The site on bacterial large ribosomal subunit protein uL24 posed a problem of mixed chemistry. Its strands carried leucine, isoleucine and valine among lysines, arginine and acidic residues, and its loops added more charged and polar groups. A binder had to cover the nonpolar side chains without depriving their polar neighbours of both water and hydrogen-bonding partners. All the complexes described here were computed models, and the outcomes were predictions drawn from them, not measurements.

The target, possibly a single domain of the protein, had this sequence: MARLKSGDTVEVISGAEKGKRGKVLNVDLGSGRVTVQGVNMVYKHLRKSQKHPQGGRIQLESGVDISNVMLIDPKDGKPTRVRMEIDGNGKKVRVSSRSGEPV

The starting binder was a nanobody (VHH): EVQLVESGGGVVQPGRSLRLSCAASGFTISKALMHWVRQAPGKGLEWIGNINLLGGTLYNPSLKSLVTISRDDSTNTLYLQMNSLRAEDTAIYYCARIEYPFRPDDDPAASWGKGTLVTVSS

Computed backbone of the complex, before any changes:
Amino acid sequence: MARLKSGDTVEVISGAEKGKRGKVLNVDLGSGRVTVQGVNMVYKHLRKSQKHPQGGRIQLESGVDISNVMLIDPKDGKPTRVRMEIDGNGKKVRVSSRSGEPV
Amino acid sequence: EVQLVESGGGVVQPGRSLRLSCAASGFTISKALMHWVRQAPGKGLEWIGNINLLGGTLYNPSLKSLVTISRDDSTNTLYLQMNSLRAEDTAIYYCARIEYPFRPDDDPAASWGKGTLVTVSS
């Protein structure tokens, strides 16, 4: 699977969040996780410190396994696999397997 | 080194509006999850809201109609607009860089500013 990057539109294709769509906020390749806007919202406590003896509770996107999302084809709006191609300038471009359009 | 410096606090009358600033250095603010948090006298921390890397905002539901978070990427500055201020809005206001955790049960990493005091008083 081609690398995801911030700003990509993805759909969750498996798991509890299946069917939800959003833009990628963060990709952590070391852990194999991706944070998608509005997906997998959880409450987290701010860490206790001497200055702030008990933190507050915040709401964050927690992330999902990168294998559980697919990129969205910009032409037809459906989930798609992608491939890497070399354009006429020798640059790698990520294209949709569905439409052949850059994604 | 990461530094966050809040400004714009002071004494304001009830019903007025106030915009706080948070100047960031040592990192690019548009590549971070940024939060505003406040602490009223004698109370715990209250989360106000955040702005994510794509400019999307999320607010504490109890404050949503009263506040707006924005940022200026060219000056690396975060803003908190507060409207119709009330005495209960008296607090020290902090900005914080709070990272998305890598795992669901990890604590998020955080860097805090020193805070700026807002006093809403006649």

Numbering ran sequentially along each chain, with no antibody scheme applied. Residues belonged to the binder unless marked as the target's. Each mutant was made from the best design so far and compared with it, and its mutations were kept only if it ranked higher.

N52L+F102D was less likely to bind, by the model. In the starting design, N52 in CDR2 rested against target L25, while F102 in CDR3 lay against target D28 and made a backbone hydrogen bond to target R33. The mutant could not be placed reliably on the target. An aspartate beside target D28 may have been repelled, but its effect could not be separated from the loss of the amide at position 52.

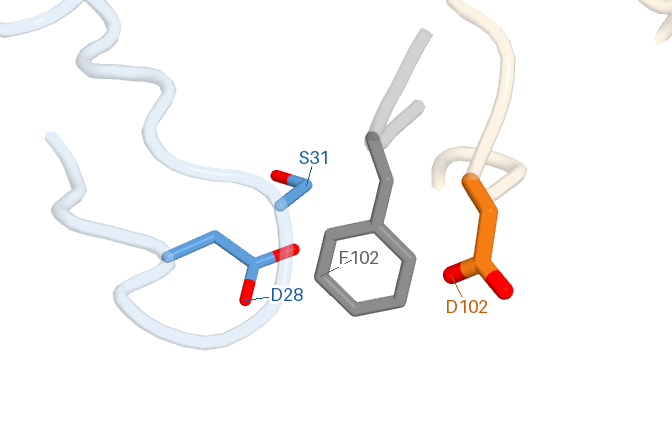
F102D is overlaid on the earlier pose near target D28 and S31, with the old side chain gray, the new one orange and target residues blue. Dashes in these pictures mark polar contacts in a single prediction; the text follows the consensus of the predictions, so the two can differ.

With I98P+R103F, the modelled interface deteriorated. Within CDR3, I98 had met the nonpolar side chains of target L46 and I58, whereas R103 only grazed target R33 and K44. No dependable complex emerged for the mutant. Proline restricts the backbone and lacks an amide hydrogen, so it may have distorted the base of the loop, although either mutation could have been responsible.

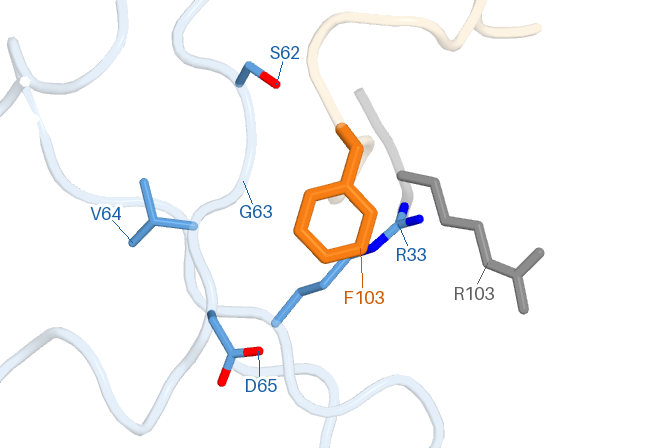
R103F is shown with target R33, S62, G63, V64 and D65.

N52F+L53D+L58P+F102H lowered the predicted likelihood of binding. N52 and, more faintly, L53 had touched target L25, L58 had leaned on target Q59, and F102 had covered target D28. The mutations put bulk, a charge and a backbone constraint into CDR2 while making CDR3 more polar. With the mutant's position on the target uncertain, no single cause could be identified.

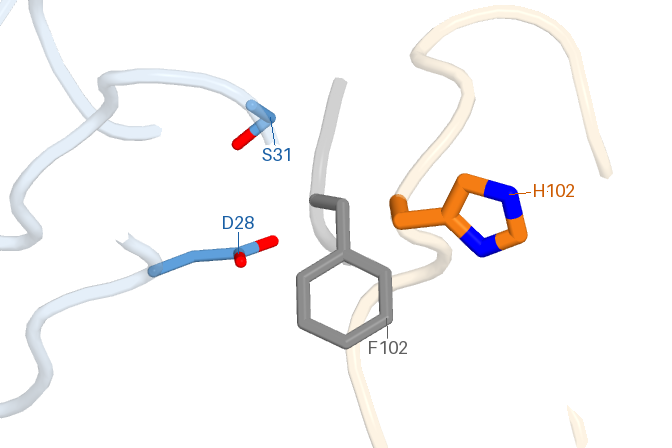
F102H is overlaid on the earlier pose beside target D28 and S31.

A110G made binding less likely, by the model. This CDR3 alanine had no consistent contact with the target, yet removing its methyl group left the binder without a well-defined placement. The contacts did not explain the result. One possibility was that glycine, with its greater backbone freedom, loosened the loop.

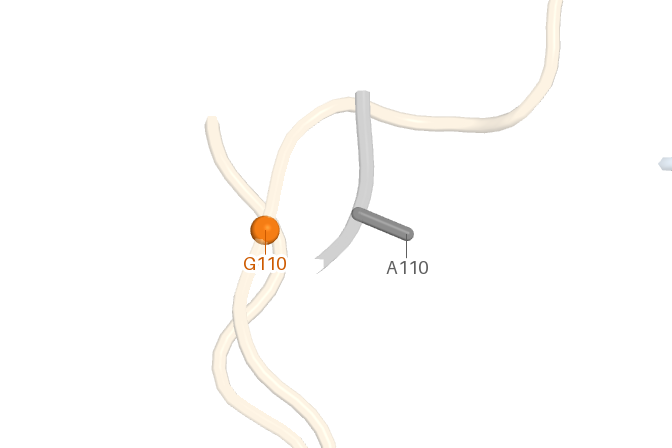
A110G is shown with no target residue close enough to draw.

Y100V left the modelled interface about as good as before. The CDR3 tyrosine had spanned target L25, T35 and E61, and the shorter valine reached only the latter two. Meanwhile, P101 picked up target K44, and F102 picked up target V27 and T35. These gains may have offset the lost reach, suggesting that the aromatic ring was dispensable.

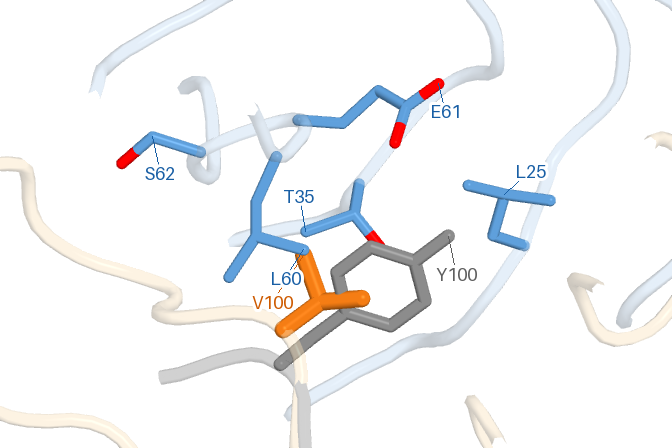
Y100V is shown with target L25, T35, L60, E61 and S62.

P108N was about as likely to bind as the starting design, by the model. Neither residue at this CDR3 position held a steady contact, but the binder shifted on the target. Y100 gained target N26 and F102 gained target K44 and L60, while backbone hydrogen bonds from F102 to target R33 and from P104 to target K44 disappeared. The exchange appeared roughly even.

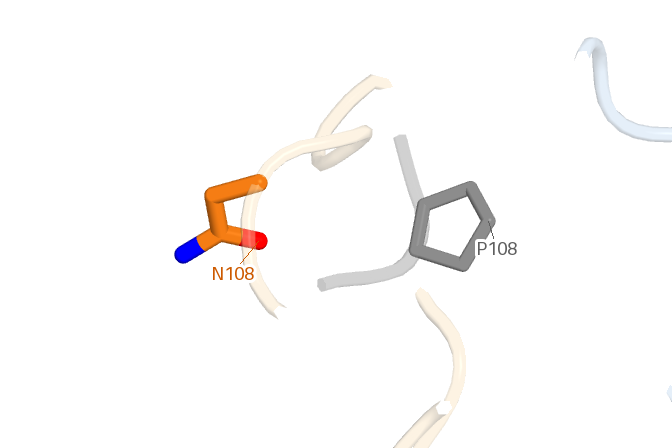
P108N is shown with the old binder overlaid on the new pose and no target residue within drawing range.

After L54F, the modelled interface neither improved nor deteriorated. The CDR2 leucine had sat against target K23 and L25, and the larger ring extended to target S6 and G7 as well. The binder moved, forming hydrogen bonds between the backbones of L45 and target G55 and between N52 and target Q37, but losing the one from F102 to target R33. Touching more residues brought no clear advantage.

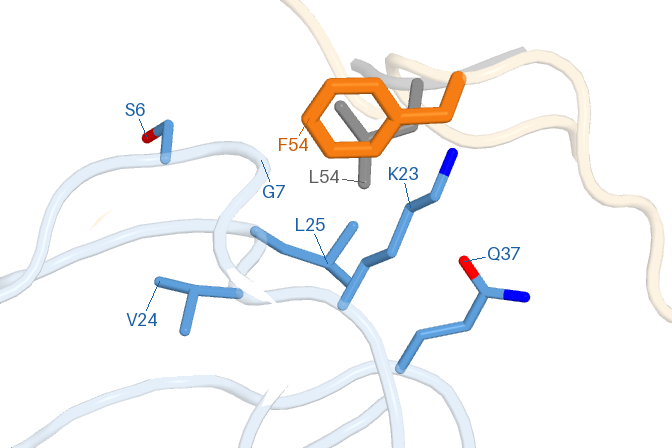
L54F is shown among target S6, G7, K23, L25 and Q37.

N52W+L53I+L58N+P101W caused the modelled interface to deteriorate. The original CDR2 residues had faced target L25 and Q59, and P101 in CDR3 had pressed against target L60. The mutant found no convincing orientation. The tryptophans may have been too large, or CDR3 may have needed its proline, but the combination could not distinguish these explanations.

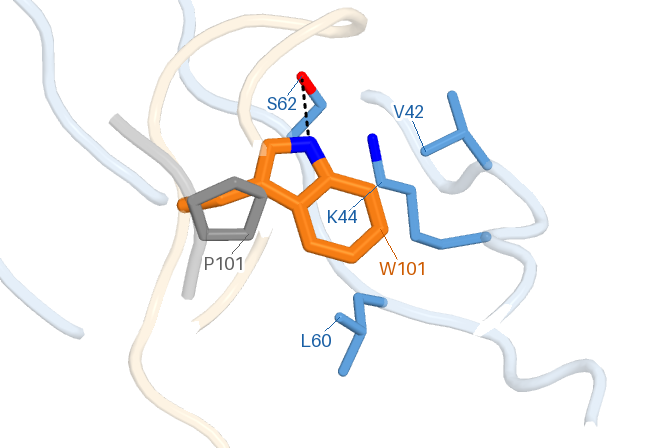
P101W is shown with target V42, K44, L60 and S62.

Y100I+F102Y made little difference to the predicted likelihood of binding. I100 kept target T35 and exchanged target L25 and E61 for target N26. Y102 lay against target K44 and L60, away from the phenylalanine's partners, target D28 and R33. Hydrogen bonds also appeared from the G44 backbone to target Q54 and from N52 to target Q37. CDR3 seemed to have an alternative arrangement of similar quality.

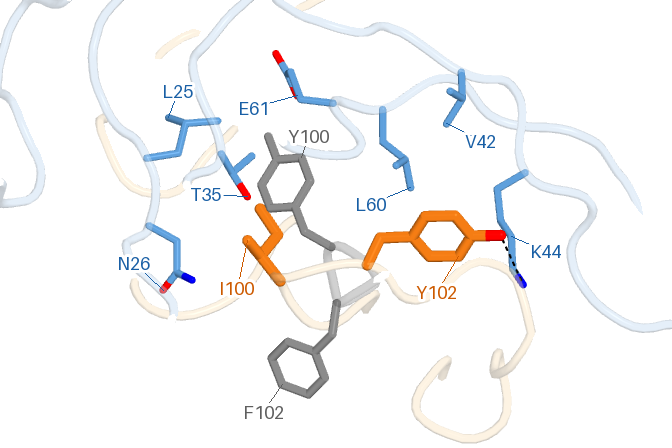
Y100I+F102Y is shown with target L25, N26, T35, K44, L60 and E61.

With L33Y+F102Y, the modelled interface held level, and the starting design remained the best design so far. In CDR1, Y33 preserved the leucine's contact with target L60 and added a hydrogen bond to target E61. Y102 again met target K44 and L60, while N50 hydrogen-bonded to the target Q59 backbone and N52 to target Q37. However, Y100 lost target L25 and E61, which may have cancelled the gains.

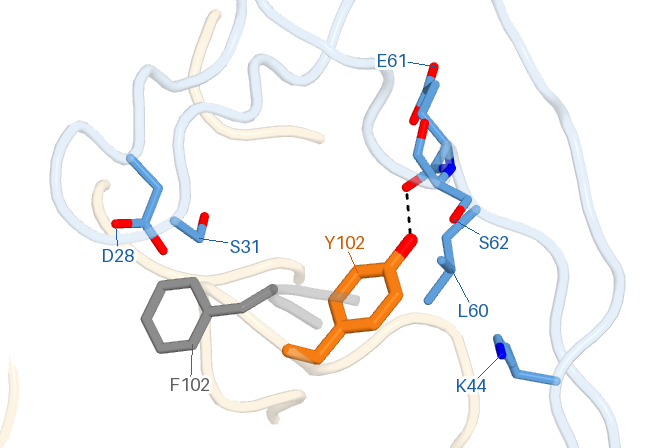
F102Y is shown with target D28, S31, K44, L60 and E61.

L53F improved the modelled interface and became the best design so far. Where the leucine had only brushed target L25, phenylalanine settled against both target L25 and N26. Elsewhere, L45 gained target L46 and P101 gained target K44 and S62, although I98 lost target I58. The broad ring plausibly covered the target leucine more fully, but the benefit could also have come from those more distant adjustments.

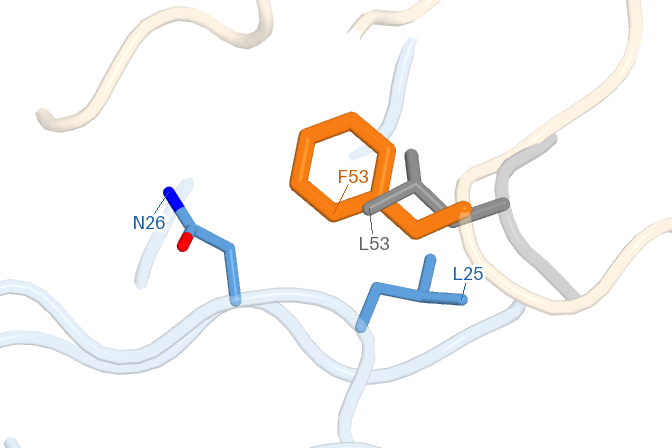
L53F is shown beside target L25 and N26.

G56D+E99D+F102L+A109H was more likely to bind, by the model, and all four mutations were carried forward with L53F. In CDR2, D56 made a hydrogen bond to target Q37, where glycine had had no lasting partner. L102 retained the contact with target D28 and the backbone hydrogen bonds to target R33 and G63, though it no longer packed against that arginine. Position 99 still only skimmed target L60, and position 109 remained unengaged.

Other contacts were traded: I98 regained target I58, for example, and F53 exchanged target N26 for target S6. A carboxylate accepting a hydrogen bond from glutamine offered a reasonable explanation for the gain, but G56D was never tested alone.

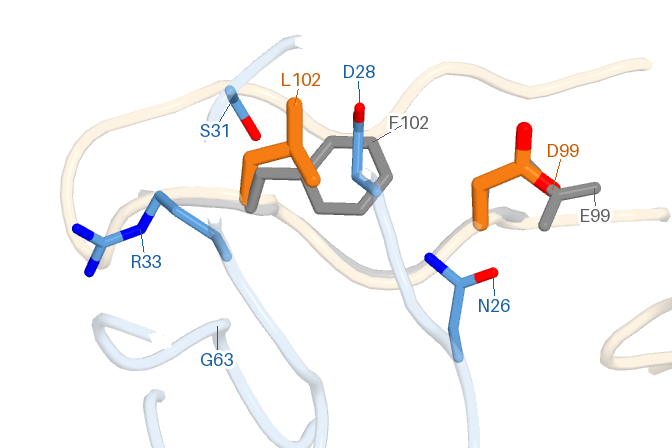
E99D+F102L is shown with target N26, D28, S31, R33 and G63.

H109N left the predicted likelihood of binding essentially unchanged and was not kept. Neither histidine nor asparagine engaged the target consistently from this part of CDR3. The histidine ring itself therefore seemed unnecessary for the preceding improvement.

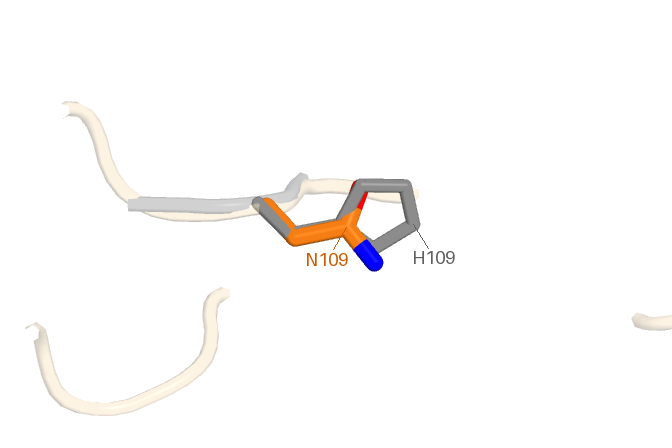
H109N is shown with no target residue near enough to include.

Under Y100Q+P101E+P104L+D106S, the modelled interface deteriorated sharply. Y100 had covered target L25, T35 and E61, and P101 had nestled among target K44, L60 and S62 with its backbone bonded to that of target G63. P104 and D106 had both made backbone hydrogen bonds to target K44. The mutant had no trustworthy placement. Replacing two prolines may have disrupted the loop shape that aligned those bonds, while the more polar residues at 100 and 101 may have packed poorly.

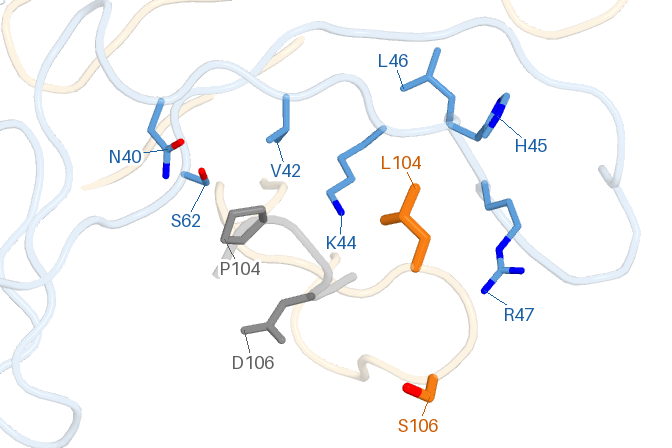
P104L+D106S is overlaid on the earlier pose near target V42, K44, L46, R47 and S62.

D99F+Y100D+P104G+D107I was far less likely to bind, by the model. D99 and D107 had made only glancing contact with target L60 and R47, respectively, whereas Y100 and P104 had been firmly engaged. The resulting complex was too uncertain to interpret. Aspartate at 100 could have been unfavourable near target L25 and E61, and glycine at 104 could have slackened the backbone that bonded to target K44, but neither effect was isolated.

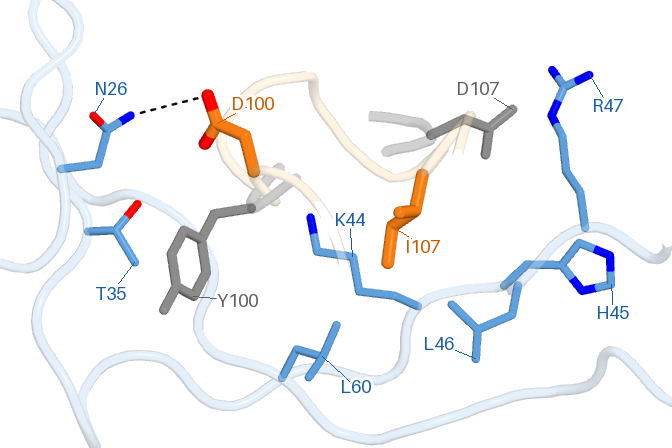
Y100D+D107I is shown with target N26, T35, K44, R47 and L60.

H35W produced a large deterioration in the modelled interface. The CDR1 histidine had only lightly touched target I58 and L60, and with tryptophan the binder could no longer be positioned with confidence. The larger ring probably did not fit, either against the target or among the binder's own side chains. Light contact was thus no guarantee of spare room.

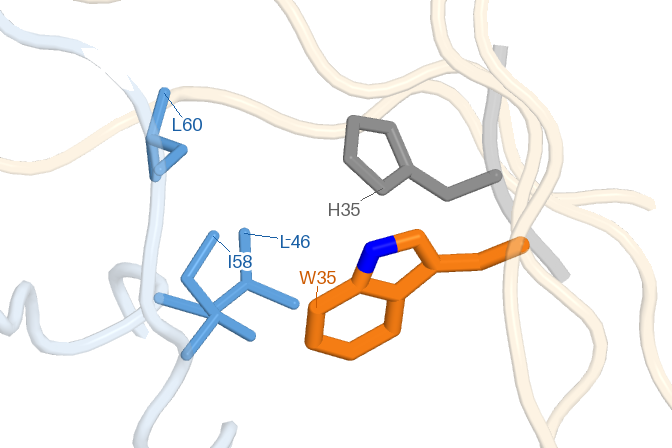
H35W is shown with target L46, I58 and L60.

F53P+R103Y made binding more likely, by the model, and this mutant became the best design so far. P53 gave up the phenylalanine's packing against target S6 and L25, retaining only a faint touch on the latter. R103 had lain against target R33, bringing two positive charges together, and Y103 kept the contact without the charge. Framework residue L45 also gained contacts with target K48 and Q54, including a backbone hydrogen bond to the glutamine.

Relief of repulsion was a plausible cause, especially as aromatic rings pair well with arginine, although proline might also have helped shape CDR2. The similar R103F had appeared in a poorer mutant, but together with I98P, so neither comparison isolated position 103.

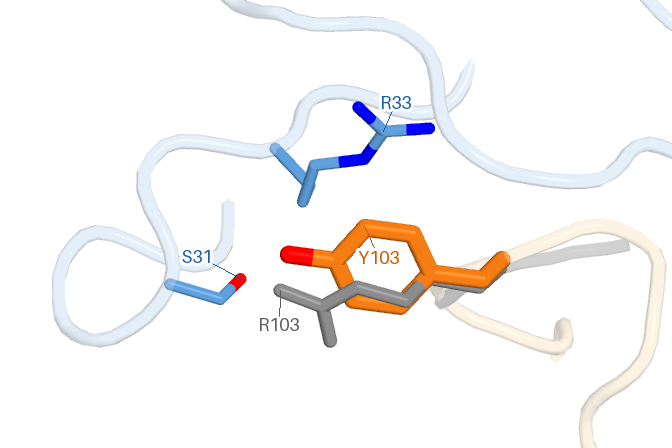
R103Y is shown beside target S31 and R33.

L33N had no appreciable effect on the modelled interface and was set aside. By this stage the leucine scarcely reached target L60, and asparagine did the same, while L54 gained a contact with target Q37. Together with the earlier tyrosine variant, this suggested that position 33 tolerated varied size and polarity.

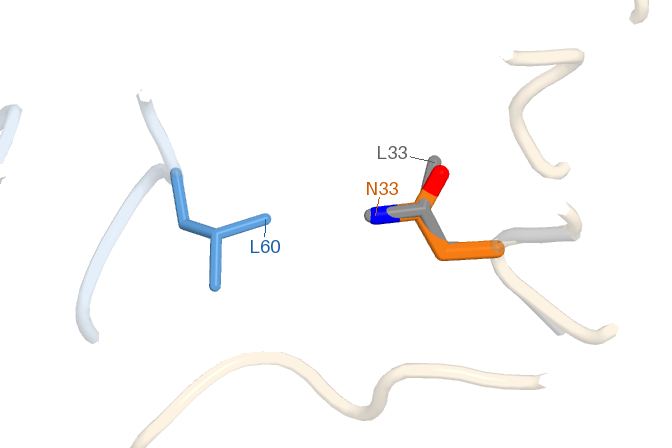
L33N is shown next to target L60.

P101I was much less likely to bind, by the model, so the proline stayed. Isoleucine kept the contact with target S62 and the backbone hydrogen bond to target G63, but lost target K44 and L60. Y100 also lost target E61, and L45 lost its backbone bond to target Q54. Nonpolar character alone was apparently insufficient: proline's compact ring and constrained backbone probably both filled this spot and positioned the neighbouring residues.

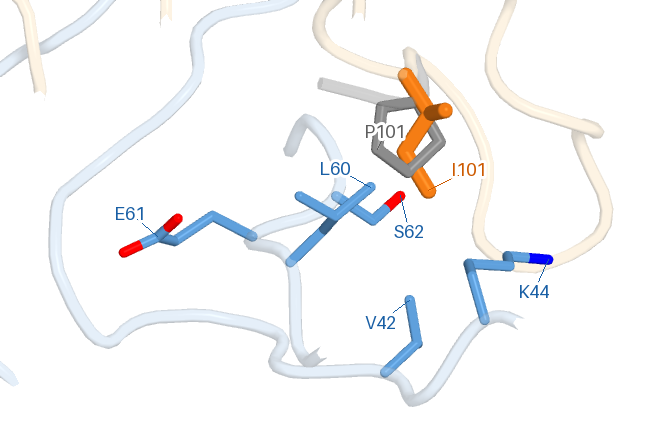
P101I is shown among target V42, K44, L60, E61 and S62.

The best design overall was the one produced by F53P+R103Y, which differed from the start by L53P+G56D+E99D+F102L+R103Y+A109H. By the model, it was far more likely to bind than the starting nanobody, and its interface was predicted with confidence.

Its sequence was: EVQLVESGGGVVQPGRSLRLSCAASGFTISKALMHWVRQAPGKGLEWIGNINPLGDTLYNPSLKSLVTISRDDSTNTLYLQMNSLRAEDTAIYYCARIDYPLYPDDDPHASWGKGTLVTVSS

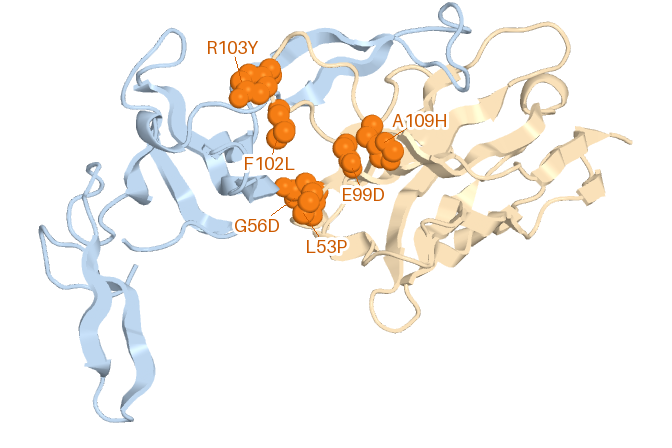
The final complex is shown with the target pale blue, the binder pale orange and the side chains that differ from the start as orange spheres.

Taken together, the predictions favoured a binder whose CDR3 held a defined shape against this target. Proline at 101 had the most direct support, fitting among target K44, L60 and S62. Backbone hydrogen bonds from positions 101, 102, 104 and 106 tied the loop to target G63, R33 and K44. Position 100 accepted tyrosine, valine or isoleucine over target T35, and position 102 accepted phenylalanine, tyrosine or leucine. An uncharged aromatic residue at 103 beside target R33 and an aspartate at 56 facing target Q37 were also favoured, though only within combinations.

Around that loop, N52 and L54 covered target L25, W47 and I98 met target I58, and D107 formed a salt bridge with target R47. Framework residues V37, L45, Y94 and W112, which were never varied, lay against the target loop from L46 to K48. Position 53 could hold phenylalanine or, alongside Y103, proline, while positions 33, 108 and 109 tolerated the replacements tried.

The predictions argued against replacing P101, enlarging H35 to tryptophan or putting glycine at 110. With less certainty, because the mutations came in groups, they also disfavoured aspartate at 100 or 102 near the target's acidic residues, larger nonpolar side chains at 52, proline at 98 and the loss of P104.